Sequence changes in a nanobody directed at an anti-sigma factor antagonist

The target is an anti-sigma factor antagonist from a Solirubrobacterales bacterium.

Target sequence: MITILPVSTELSINRSDDDRGVVLALSGELDVVSAPQLEQCLKEVLAQPDARVLLDLNGLRFVDSAGVSVLIKAKKDAEASGRAVVLRRPTEQLHRVFSLLGLADWLVYED

Starting nanobody, numbered sequentially along the chain: QVQLQESGGGLVQAGGSLRLSCAASGNTSIIIILGWYRQAPGKEREFVAAISRGGRTDYADSVKGRFTISRDNAKNTVYLQMNSLKPEDTAVYYCASNLGRYWGQGTQVTVSS

Backbone model:
């Protein structure tokens, strides 16, 4: 019996650039299933020198512990190479997650 | 992979108190936030309160000072102590993990005037 499962993720990542670096617009859910997708994308982006990485979170509905771990690792990796990971436009619900985890002051935001 | 089971709902007079419980089971290691939402008839489901594994809490403005969320990490259980209940608190209360990723079946709270 062979079942063809649809190749789907509840996370979409759109890459663009602005005057300071790479912008990754996230849509959907960042959880144990989709976290590897973001982790791979961030690994590739952070391999390039002197890029700031902006994560636009306006479309991100949910995050679990796996997703949070990817964000924390990305920030640590960027800082180790003298770079920044910056967040923009979390939903009210997502901002509540970061506040409840004590991460609101640690994560860098811009409007 | 996460199951949430609520208990403690019921009928209470205005000014009274109830304590809701929500027990989490299954793959609880992925849970970072446990909390409560409620839905009154004809209204959208709304946030009530949440608590992180580390004990940080957040509350909707409508319940601040009257409701207290707490958790017992050893039992993977969260509690909602509801004091000074008002008829407008009447709703089905849902336990939720990670702010709505996983849901319980709901428990009815009815506050009579």
């Amino acid at each position: 019996m062979i079942t063809i499962l649809p190749v789907s993720t509840e996370l979409s990542i759109n890459r663009s650039d602005d005057d300071r670096g790479v912008v990754l617009a996230l849509s959907g859910e960042l959880d144990v299933v989709s976290a590897p997708q973001l982790e791979q994308c961030l690994k590739e982006v952070l391999a390039q020198p002197d890029a700031r990485v902006l994560l636009d979170l306006n479309g991100l509905r949910f995050v679990d512990s796996a997703g949070v771990s990817v964000l924390i690792k990305a920030k640590k990796d960027a800082e180790a190479s003298g770079r920044a990971v910056v967040l923009r436009r979390p939903t009210e619900q997502l901002h509540r997650v970061f506040s409840l985890l004590g991460l609101a002051d640690w994560l860098v935001y811009e409007d | 992979q996460v199951q949430l089971q609520e208990s403690g709902g019921g009928l209470v007079q205005a000014g009274g108190s109830l304590r809701l419980s929500c027990a989490a089971s299954g793959n609880t290691s992925i849970i970072i936030i446990l909390g409560w939402y409620r839905q009154a008839p004809g209204k959208e489901r709304e946030f009530v309160a949440a608590i992180s594994r580390g004990g940080r809490t957040d509350y909707a403005d409508s319940v601040k000072g009257r409701f207290t969320i707490s958790r017992d990490n050893a039992k993977n259980t969260v509690y909602l102590q509801m004091n000074s209940l008002k008829p407008e608190d009447t709703a089905v209360y849902y336990c939720a993990s990670n702010l709505g990723r996983y849901w319980g079946q709901g428990t009815q709270v009815t506050v009579s005037s």

All structures and binding outcomes here are computational predictions, not experimental measurements.

The first variant is p.Ser52Leu+p.Arg56His+p.Asp58Glu, in the binder's CDR2. All three original residues contact target Leu100, with Ser52 hydrogen-bonding to its backbone; Arg56 also meets target Gly102, and Asp58 forms a salt bridge with target Arg96. It seems that this combination, placed in the starting design, is highly unfavorable to predicted binding. The variant cannot be positioned reliably on the target. Leucine lacks serine's hydroxyl and may crowd the site, but no single mutation can be blamed.

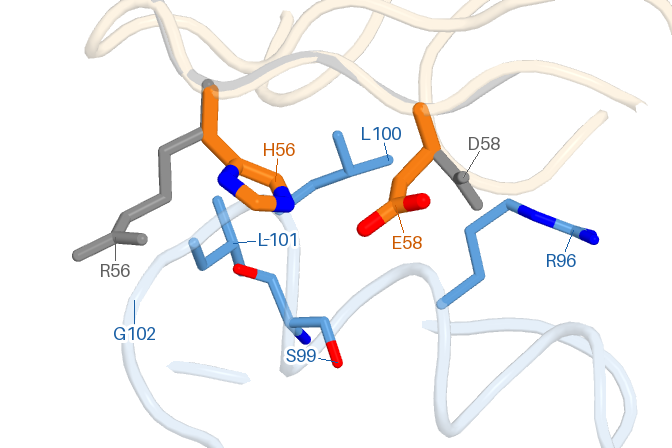
Mutations p.Arg56His and p.Asp58Glu, overlaid on the earlier design's pose near target Arg96, Leu100 and Gly102, with old side chains gray, new ones orange and target residues blue. Dashes in these pictures mark polar contacts in a single prediction; the text counts only contacts that most of the models share.

In CDR1, p.Ile32Glu replaces a residue lying against target Asp64, Ser65 and Leu101. For this variant, the interface is predicted to bind better, and it becomes the running best. Glu32 retains only the Ser65 contact, while binder Asn98 gains one with target Phe62. A polar side chain may suit this partly polar surface, although the contacts do not clearly explain the gain.

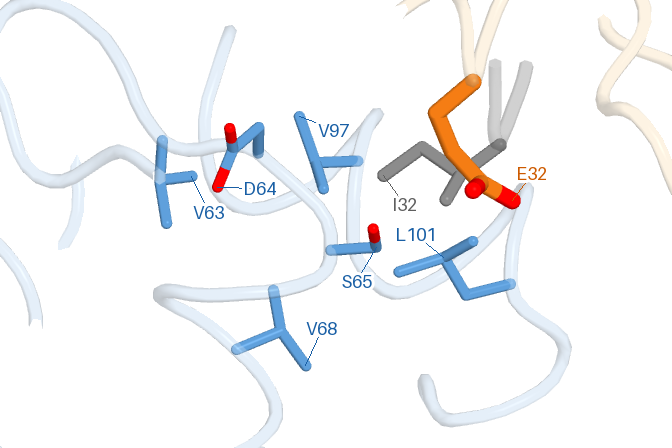
Mutation p.Ile32Glu near target Asp64, Ser65 and Leu101.

Also in CDR1, p.Ile30Ser changes a residue with no persistent target contact. Given this mutation, the variant is expected to roughly equal the running best, and it is not retained. Ser30 likewise stays clear of the target, which probably explains the indifference.

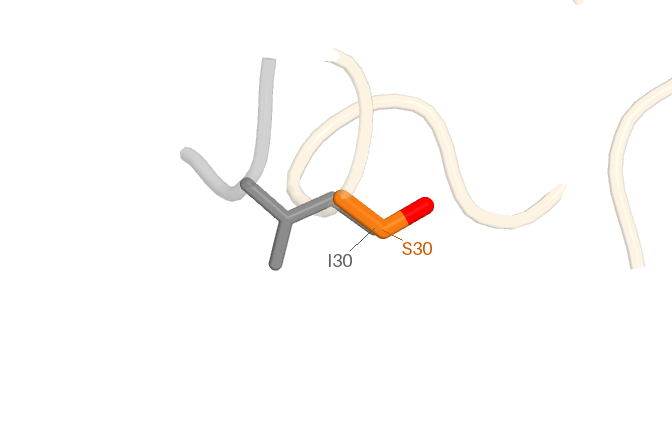
Mutation p.Ile30Ser, with no target residue near enough to draw.

In CDR3, p.Leu99Thr alters a side chain resting against target Gln93 and Arg96. Predicted binding after this mutation is worse than that of the running best. Thr99 only grazes target Gln93 and Val97, suggesting that a shorter, more polar side chain cannot fill the space leucine occupies.

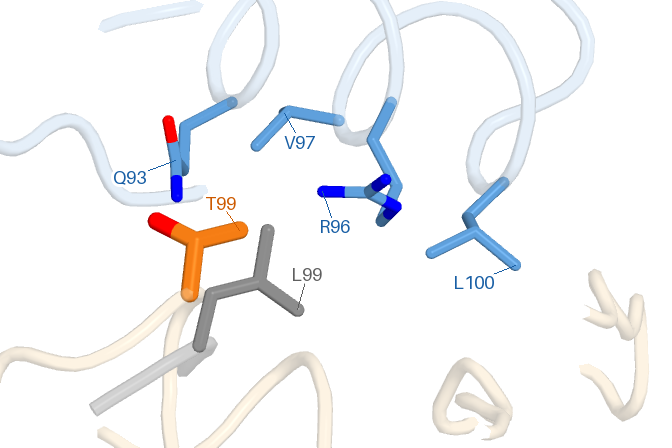
Mutation p.Leu99Thr beside target Gln93, Arg96 and Val97.

The variant p.Ser52Ala+p.Arg101Ser+p.Tyr102Leu spans CDR2 and CDR3. Binder Ser52 hydrogen-bonds to target Leu100, Arg101 touches target Thr9 and forms salt bridges with Glu29 and Asp31, and Tyr102 has no lasting contact. As for this set, the binder ends up binding about as well as before in the model, and the running best stands. Ala52 still touches target Leu100, Ser101 hydrogen-bonds to Glu29, and Leu102 reaches target Leu5. These new interactions may offset the lost hydrogen bond and salt bridges.

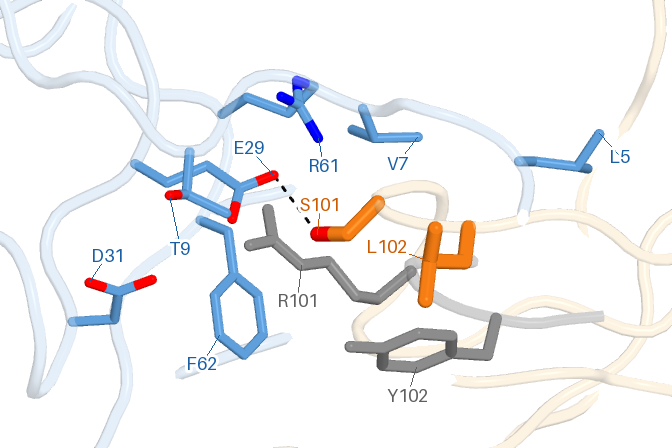
Mutations p.Arg101Ser and p.Tyr102Leu near target Leu5, Thr9, Glu29 and Asp31.

In p.Leu99Val+p.Arg101Ser+p.Tyr102Leu, the same two CDR3 mutations accompany a change to the leucine that contacts target Gln93 and Arg96. Applied to this binder, the set yields a much looser predicted binder, with no dependable placement on the target. Since the shared pair is tolerated in the previous variant, suspicion falls on Val99, which is short and β-branched like threonine.

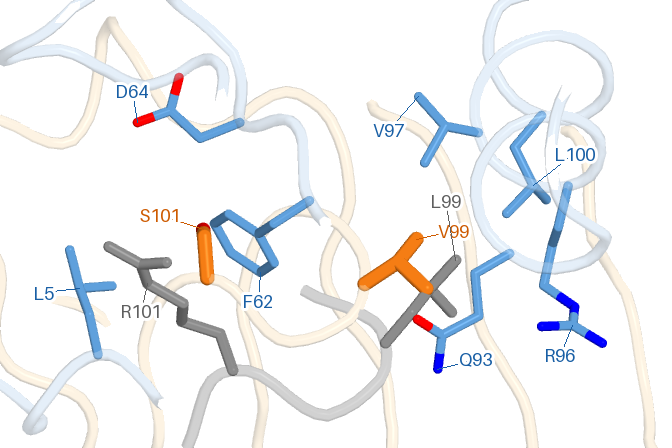
Mutations p.Leu99Val and p.Arg101Ser near target Phe62, Gln93 and Arg96.

The variant p.Glu32Ile+p.Ile33Phe+p.Ala50Ile changes two CDR1 residues and one in CDR2. Glu32 touches target Ser65, Ile33 lies against target Val97 and Leu100, and Ala50 brushes Leu100. It seems that the combination is strongly unfavorable to predicted binding. No credible bound arrangement emerges. It undoes the earlier gain at position 32, and two larger side chains may also overfill the space around target Leu100.

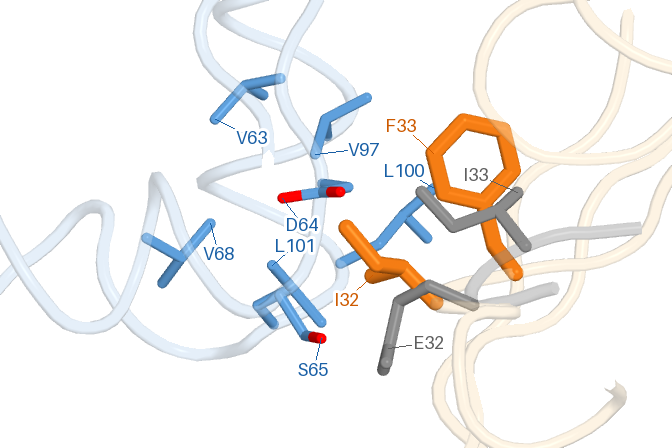
Mutations p.Glu32Ile and p.Ile33Phe near target Ser65, Val97 and Leu100.

All three loops change in p.Ile30Ser+p.Arg56Lys+p.Asn98Leu. Ile30 stays off the target, Arg56 contacts target Leu100 and Gly102, and Asn98 contacts target Phe62. For this variant, the modelled interface binds better, making it the running best. Ser30 remains free, Lys56 keeps the Leu100 contact, and Leu98 lightly touches target Phe62, Val63 and Arg96.

The binder also shifts. Its Leu99 leaves target Gln93 and Arg96 for Asp64 and Leu101, its Ile33 gains target Leu101, and its Ser52 ceases to rest against Leu100. Better burial of target Leu101 may underlie the gain. Because p.Ile30Ser alone is neutral, the other two mutations are likelier contributors, though neither is isolated.

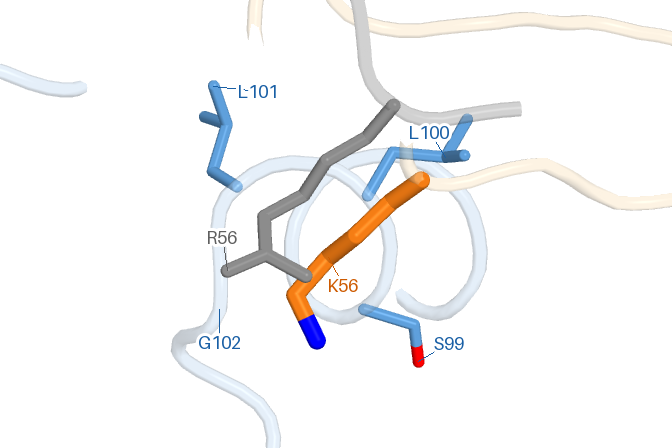
Mutation p.Arg56Lys beside target Leu100 and Gly102.

Next is p.Lys56His+p.Leu98Ile+p.Leu99Phe. Lys56 touches target Leu100, Leu98 skims target Phe62, Val63 and Arg96, and Leu99 meets target Asp64 and Leu101. Given these mutations, the variant is expected to fall far short of the running best. His56 contacts target Leu100 and Gly102, Ile98 just reaches Gln93, and Phe99 spreads across target Phe62 to Ser65 and Val97. Binder Ala50 also settles against Leu100. These broader contacts do not explain the decline, although Phe99 lacks leucine's contact with target Leu101.

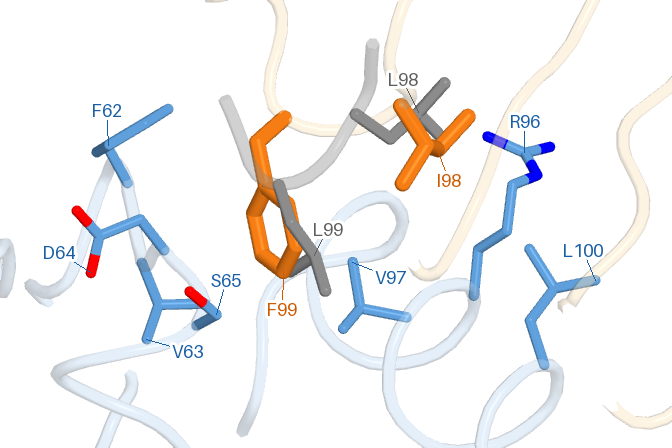
Mutations p.Leu99Phe and p.Leu98Ile near target Phe62, Asp64, Ser65 and Val97.

The CDR3 mutation p.Arg101Ile replaces an arginine that now contacts target Val7 and Phe62 and pairs with Glu29. Predicted binding after the change is worse than that of the running best. Ile101 keeps only Phe62, and binder Leu99 loses target Leu101. Unlike arginine or serine, isoleucine offers the acidic Glu29 no polar partner, which is the likely cost.

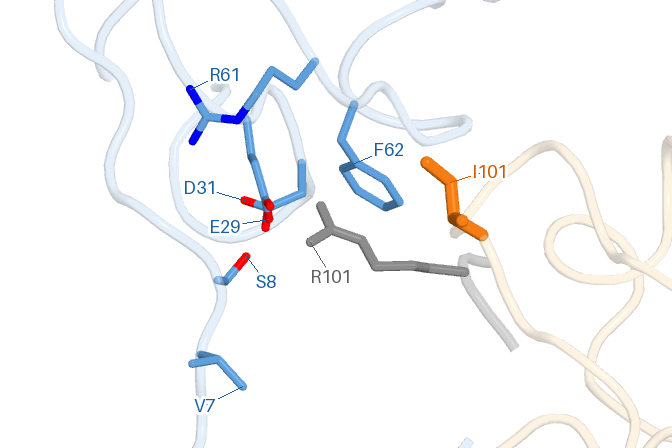
Mutation p.Arg101Ile near target Val7, Glu29 and Phe62.

In CDR1, p.Thr28Ile affects a residue that does not regularly meet the target. As for this mutation, the binder ends up with about the same predicted binding, and the change is not kept. Ile28 also lies outside the interface, so its added hydrophobicity presumably goes unused.

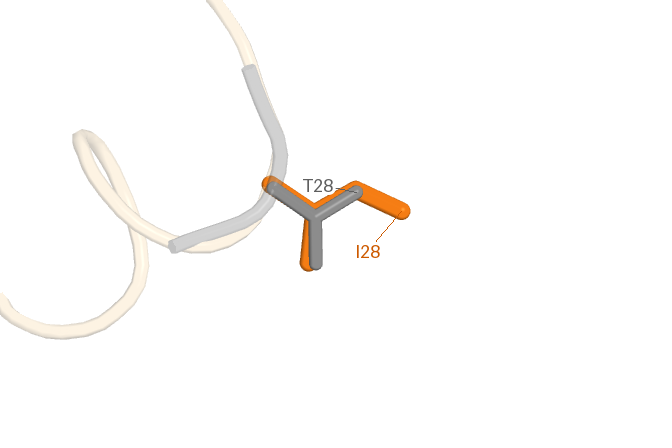
Mutation p.Thr28Ile, with no target residue within drawing range.

The variant p.Ile31Leu+p.Asp58Ala+p.Gly100Ser again changes each loop. Binder Ile31 and Gly100 have no stable target contacts, whereas Asp58 forms a salt bridge with target Arg96 and touches Leu100. Applied to this binder, the set yields a tighter predicted binder and becomes the running best. Leu31 stays clear, Ala58 sits against target Arg96 and Leu100, Ser100 grazes target Phe62, and binder Ser52 again rests against Leu100. The salt bridge is thus dispensable here. A small nonpolar residue may let CDR2 settle closer, but the credit cannot be divided among the three mutations.

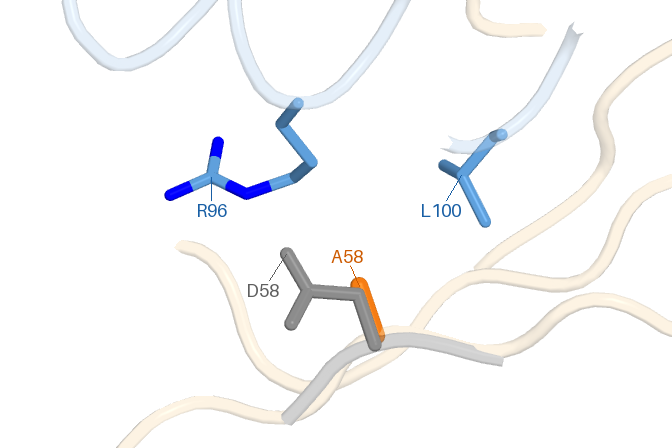
Mutation p.Asp58Ala beside target Arg96 and Leu100.

In CDR2, p.Lys56Tyr replaces a side chain now lying along target Leu100 and Gly102. It seems that this mutation is largely inconsequential for predicted binding, and lysine stays. Tyr56 keeps both contacts, and binder Ala50 gains one with Leu100. The position apparently needs no positive charge, since a ring can cover the same surface.

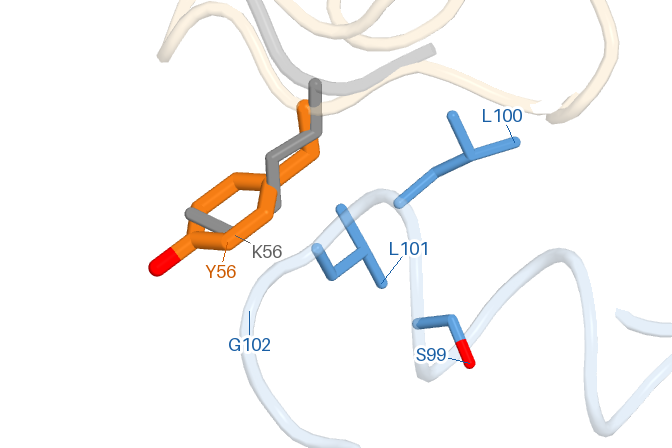
Mutation p.Lys56Tyr beside target Leu100 and Gly102.

The variant p.Ile33Lys+p.Lys56Ile+p.Arg101Tyr alters three interface residues. Ile33 contacts target Val97, Leu100 and Leu101; Lys56 contacts target Leu100 and Gly102; and Arg101 pairs with target Glu29 and Asp31 while touching Phe62. For this variant, the interface is predicted to bind far worse, and its geometry is too uncertain to interpret. Placing a charge in a hydrophobic patch and removing the salt bridges are both plausible causes.

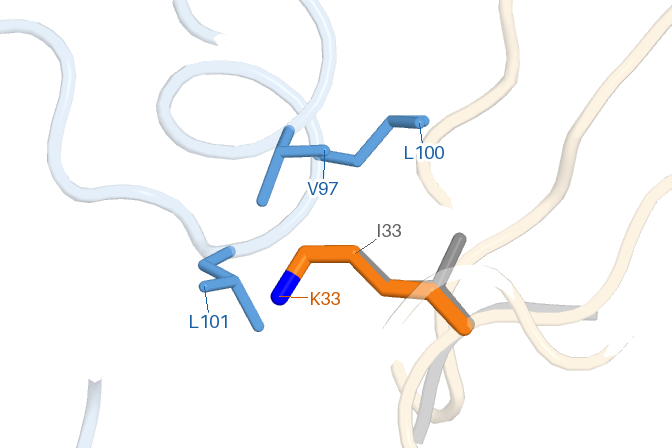
Mutation p.Ile33Lys, overlaid on the earlier design's pose, near target Val97, Leu100 and Leu101.

In p.Ser30Leu+p.Ala58Phe+p.Ser100Trp, three small binder residues grow. Ser30 brushes target Ser65, Ala58 contacts target Arg96 and Leu100, and Ser100 brushes target Phe62. Given these mutations, the variant is expected to fall far below the running best. Leu30 has no lasting contact, Phe58 extends to target His95 and Ser99, and Trp100 lies against target Asp64 and Ser65, hydrogen-bonding to the latter. Binder Leu99 also gains target Val97. The added contacts do not account for the outcome; the bulk may strain the fit.

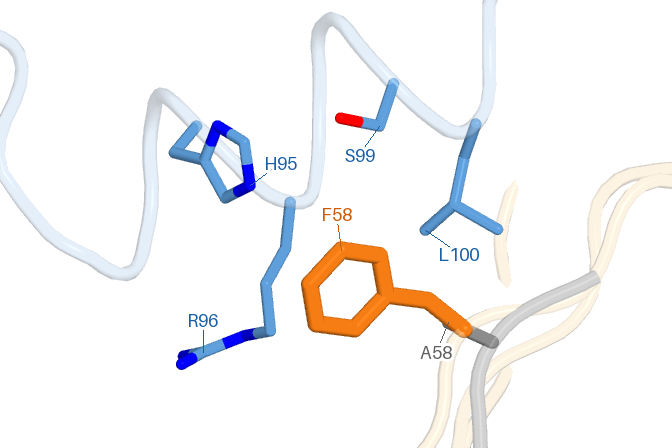
Mutation p.Ala58Phe near target His95, Arg96, Ser99 and Leu100.

The single mutation p.Arg101Leu replaces the CDR3 arginine that pairs with target Glu29 and Asp31 and touches Phe62. Predicted binding after it is far worse than that of the running best. The new leucine retains Phe62 but forms neither salt bridge. Together with the isoleucine result, this suggests that hydrophobic contact cannot replace a polar partner for the acidic patch.

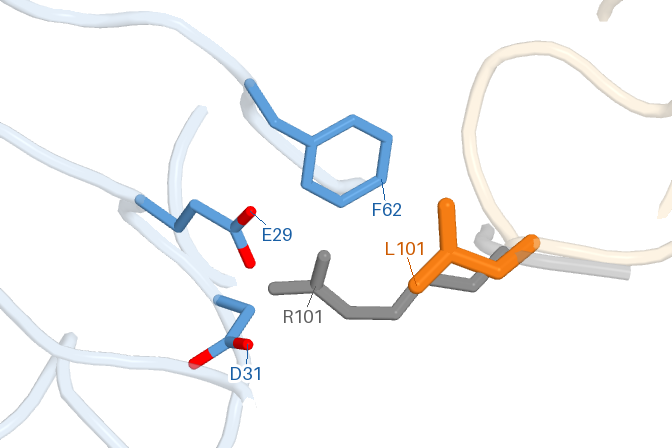
Mutation p.Arg101Leu near target Glu29, Asp31 and Phe62.

In p.Ser52Arg+p.Lys56Thr+p.Leu99Trp, the original Ser52 hydrogen-bonds to target Leu100 and Lys56 contacts Leu100 and Gly102. Binder Leu99 nestles against target Asp64, Ser65 and Leu101, with a main-chain hydrogen bond to Ser65. As for this set, the binder ends up binding much worse in the model, without a trustworthy docking position. Arginine and tryptophan may be too large for their sites, though their separate effects are unknown.

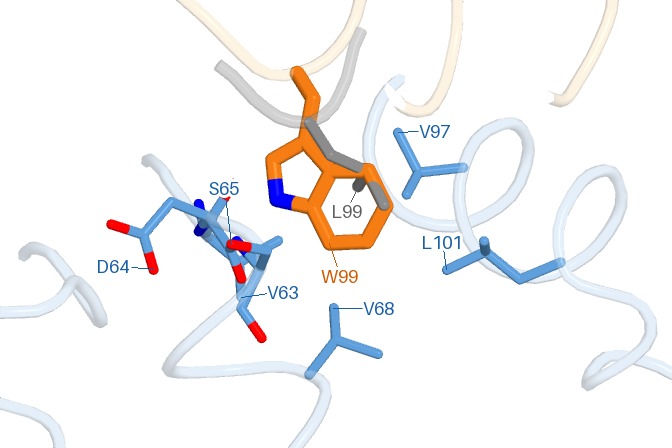
Mutation p.Leu99Trp near target Asp64, Ser65 and Leu101.

The variant p.Ser29Asp+p.Ile33Tyr+p.Ser52Ile changes CDR1 and CDR2. Ser29 skims target Ser65, Ile33 covers target Val97, Leu100 and Leu101, and Ser52 bonds to the Leu100 backbone. Applied to this binder, the combination yields a far looser predicted binder, whose placement is unresolved. Crowding around target Leu100 is a possible cause, and Asp29 would also bring a negative charge near target Asp64.

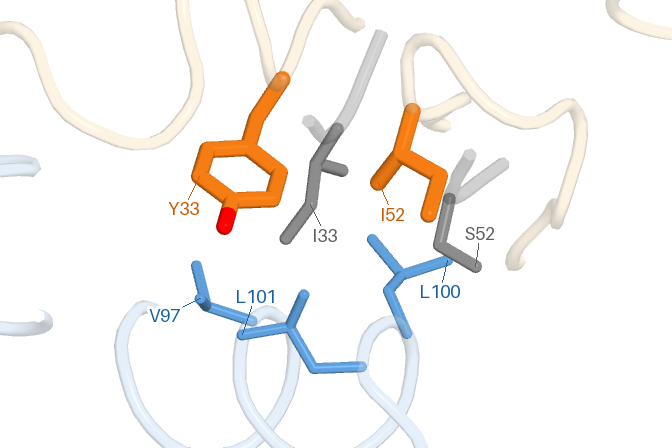
Mutations p.Ile33Tyr and p.Ser52Ile near target Val97, Leu100 and Leu101.

The best design overall carries p.Ile30Ser+p.Ile31Leu+p.Ile32Glu+p.Arg56Lys+p.Asp58Ala+p.Asn98Leu+p.Gly100Ser. It is predicted to bind far better than the starting nanobody, with moderate confidence in the modelled interface.

Final sequence: QVQLQESGGGLVQAGGSLRLSCAASGNTSSLEILGWYRQAPGKEREFVAAISRGGKTAYADSVKGRFTISRDNAKNTVYLQMNSLKPEDTAVYYCASLLSRYWGQGTQVTVSS

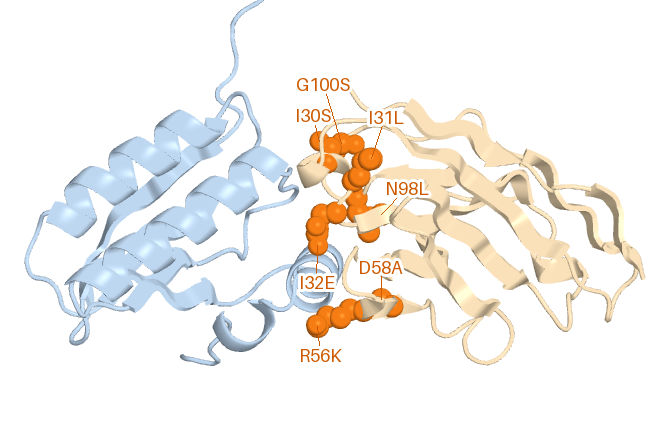
The whole final complex, with the target pale blue, the binder pale orange and side chains differing from the start as orange spheres.

The predictions favor a binder that closely covers the target's helical Val97, Leu100 and Leu101 with moderately sized aliphatic side chains. Binder Ile33 touches all three, while Leu99 reaches target Leu101 and bonds through its backbone to Ser65. Glu32, preferred over isoleucine, also borders target Leu101. Around target Leu100, the predictions favor a small residue at binder position 52 and either lysine or tyrosine at 56. Alanine fits at 58, joining framework Phe47 against target Arg96. The target's acidic Glu29 and Asp31 call for a polar partner at binder position 101, with arginine the best supported.

The predictions disfavor aliphatic residues at binder position 101 and threonine at 99. Valine or aromatic rings at 99, charge at 33, and extra bulk at 33, 52, 58 or 100 also appear best avoided, although that evidence comes only from combined mutations. Single changes at the peripheral positions 28 and 30 offer little, and a larger contact surface does not by itself improve predicted binding.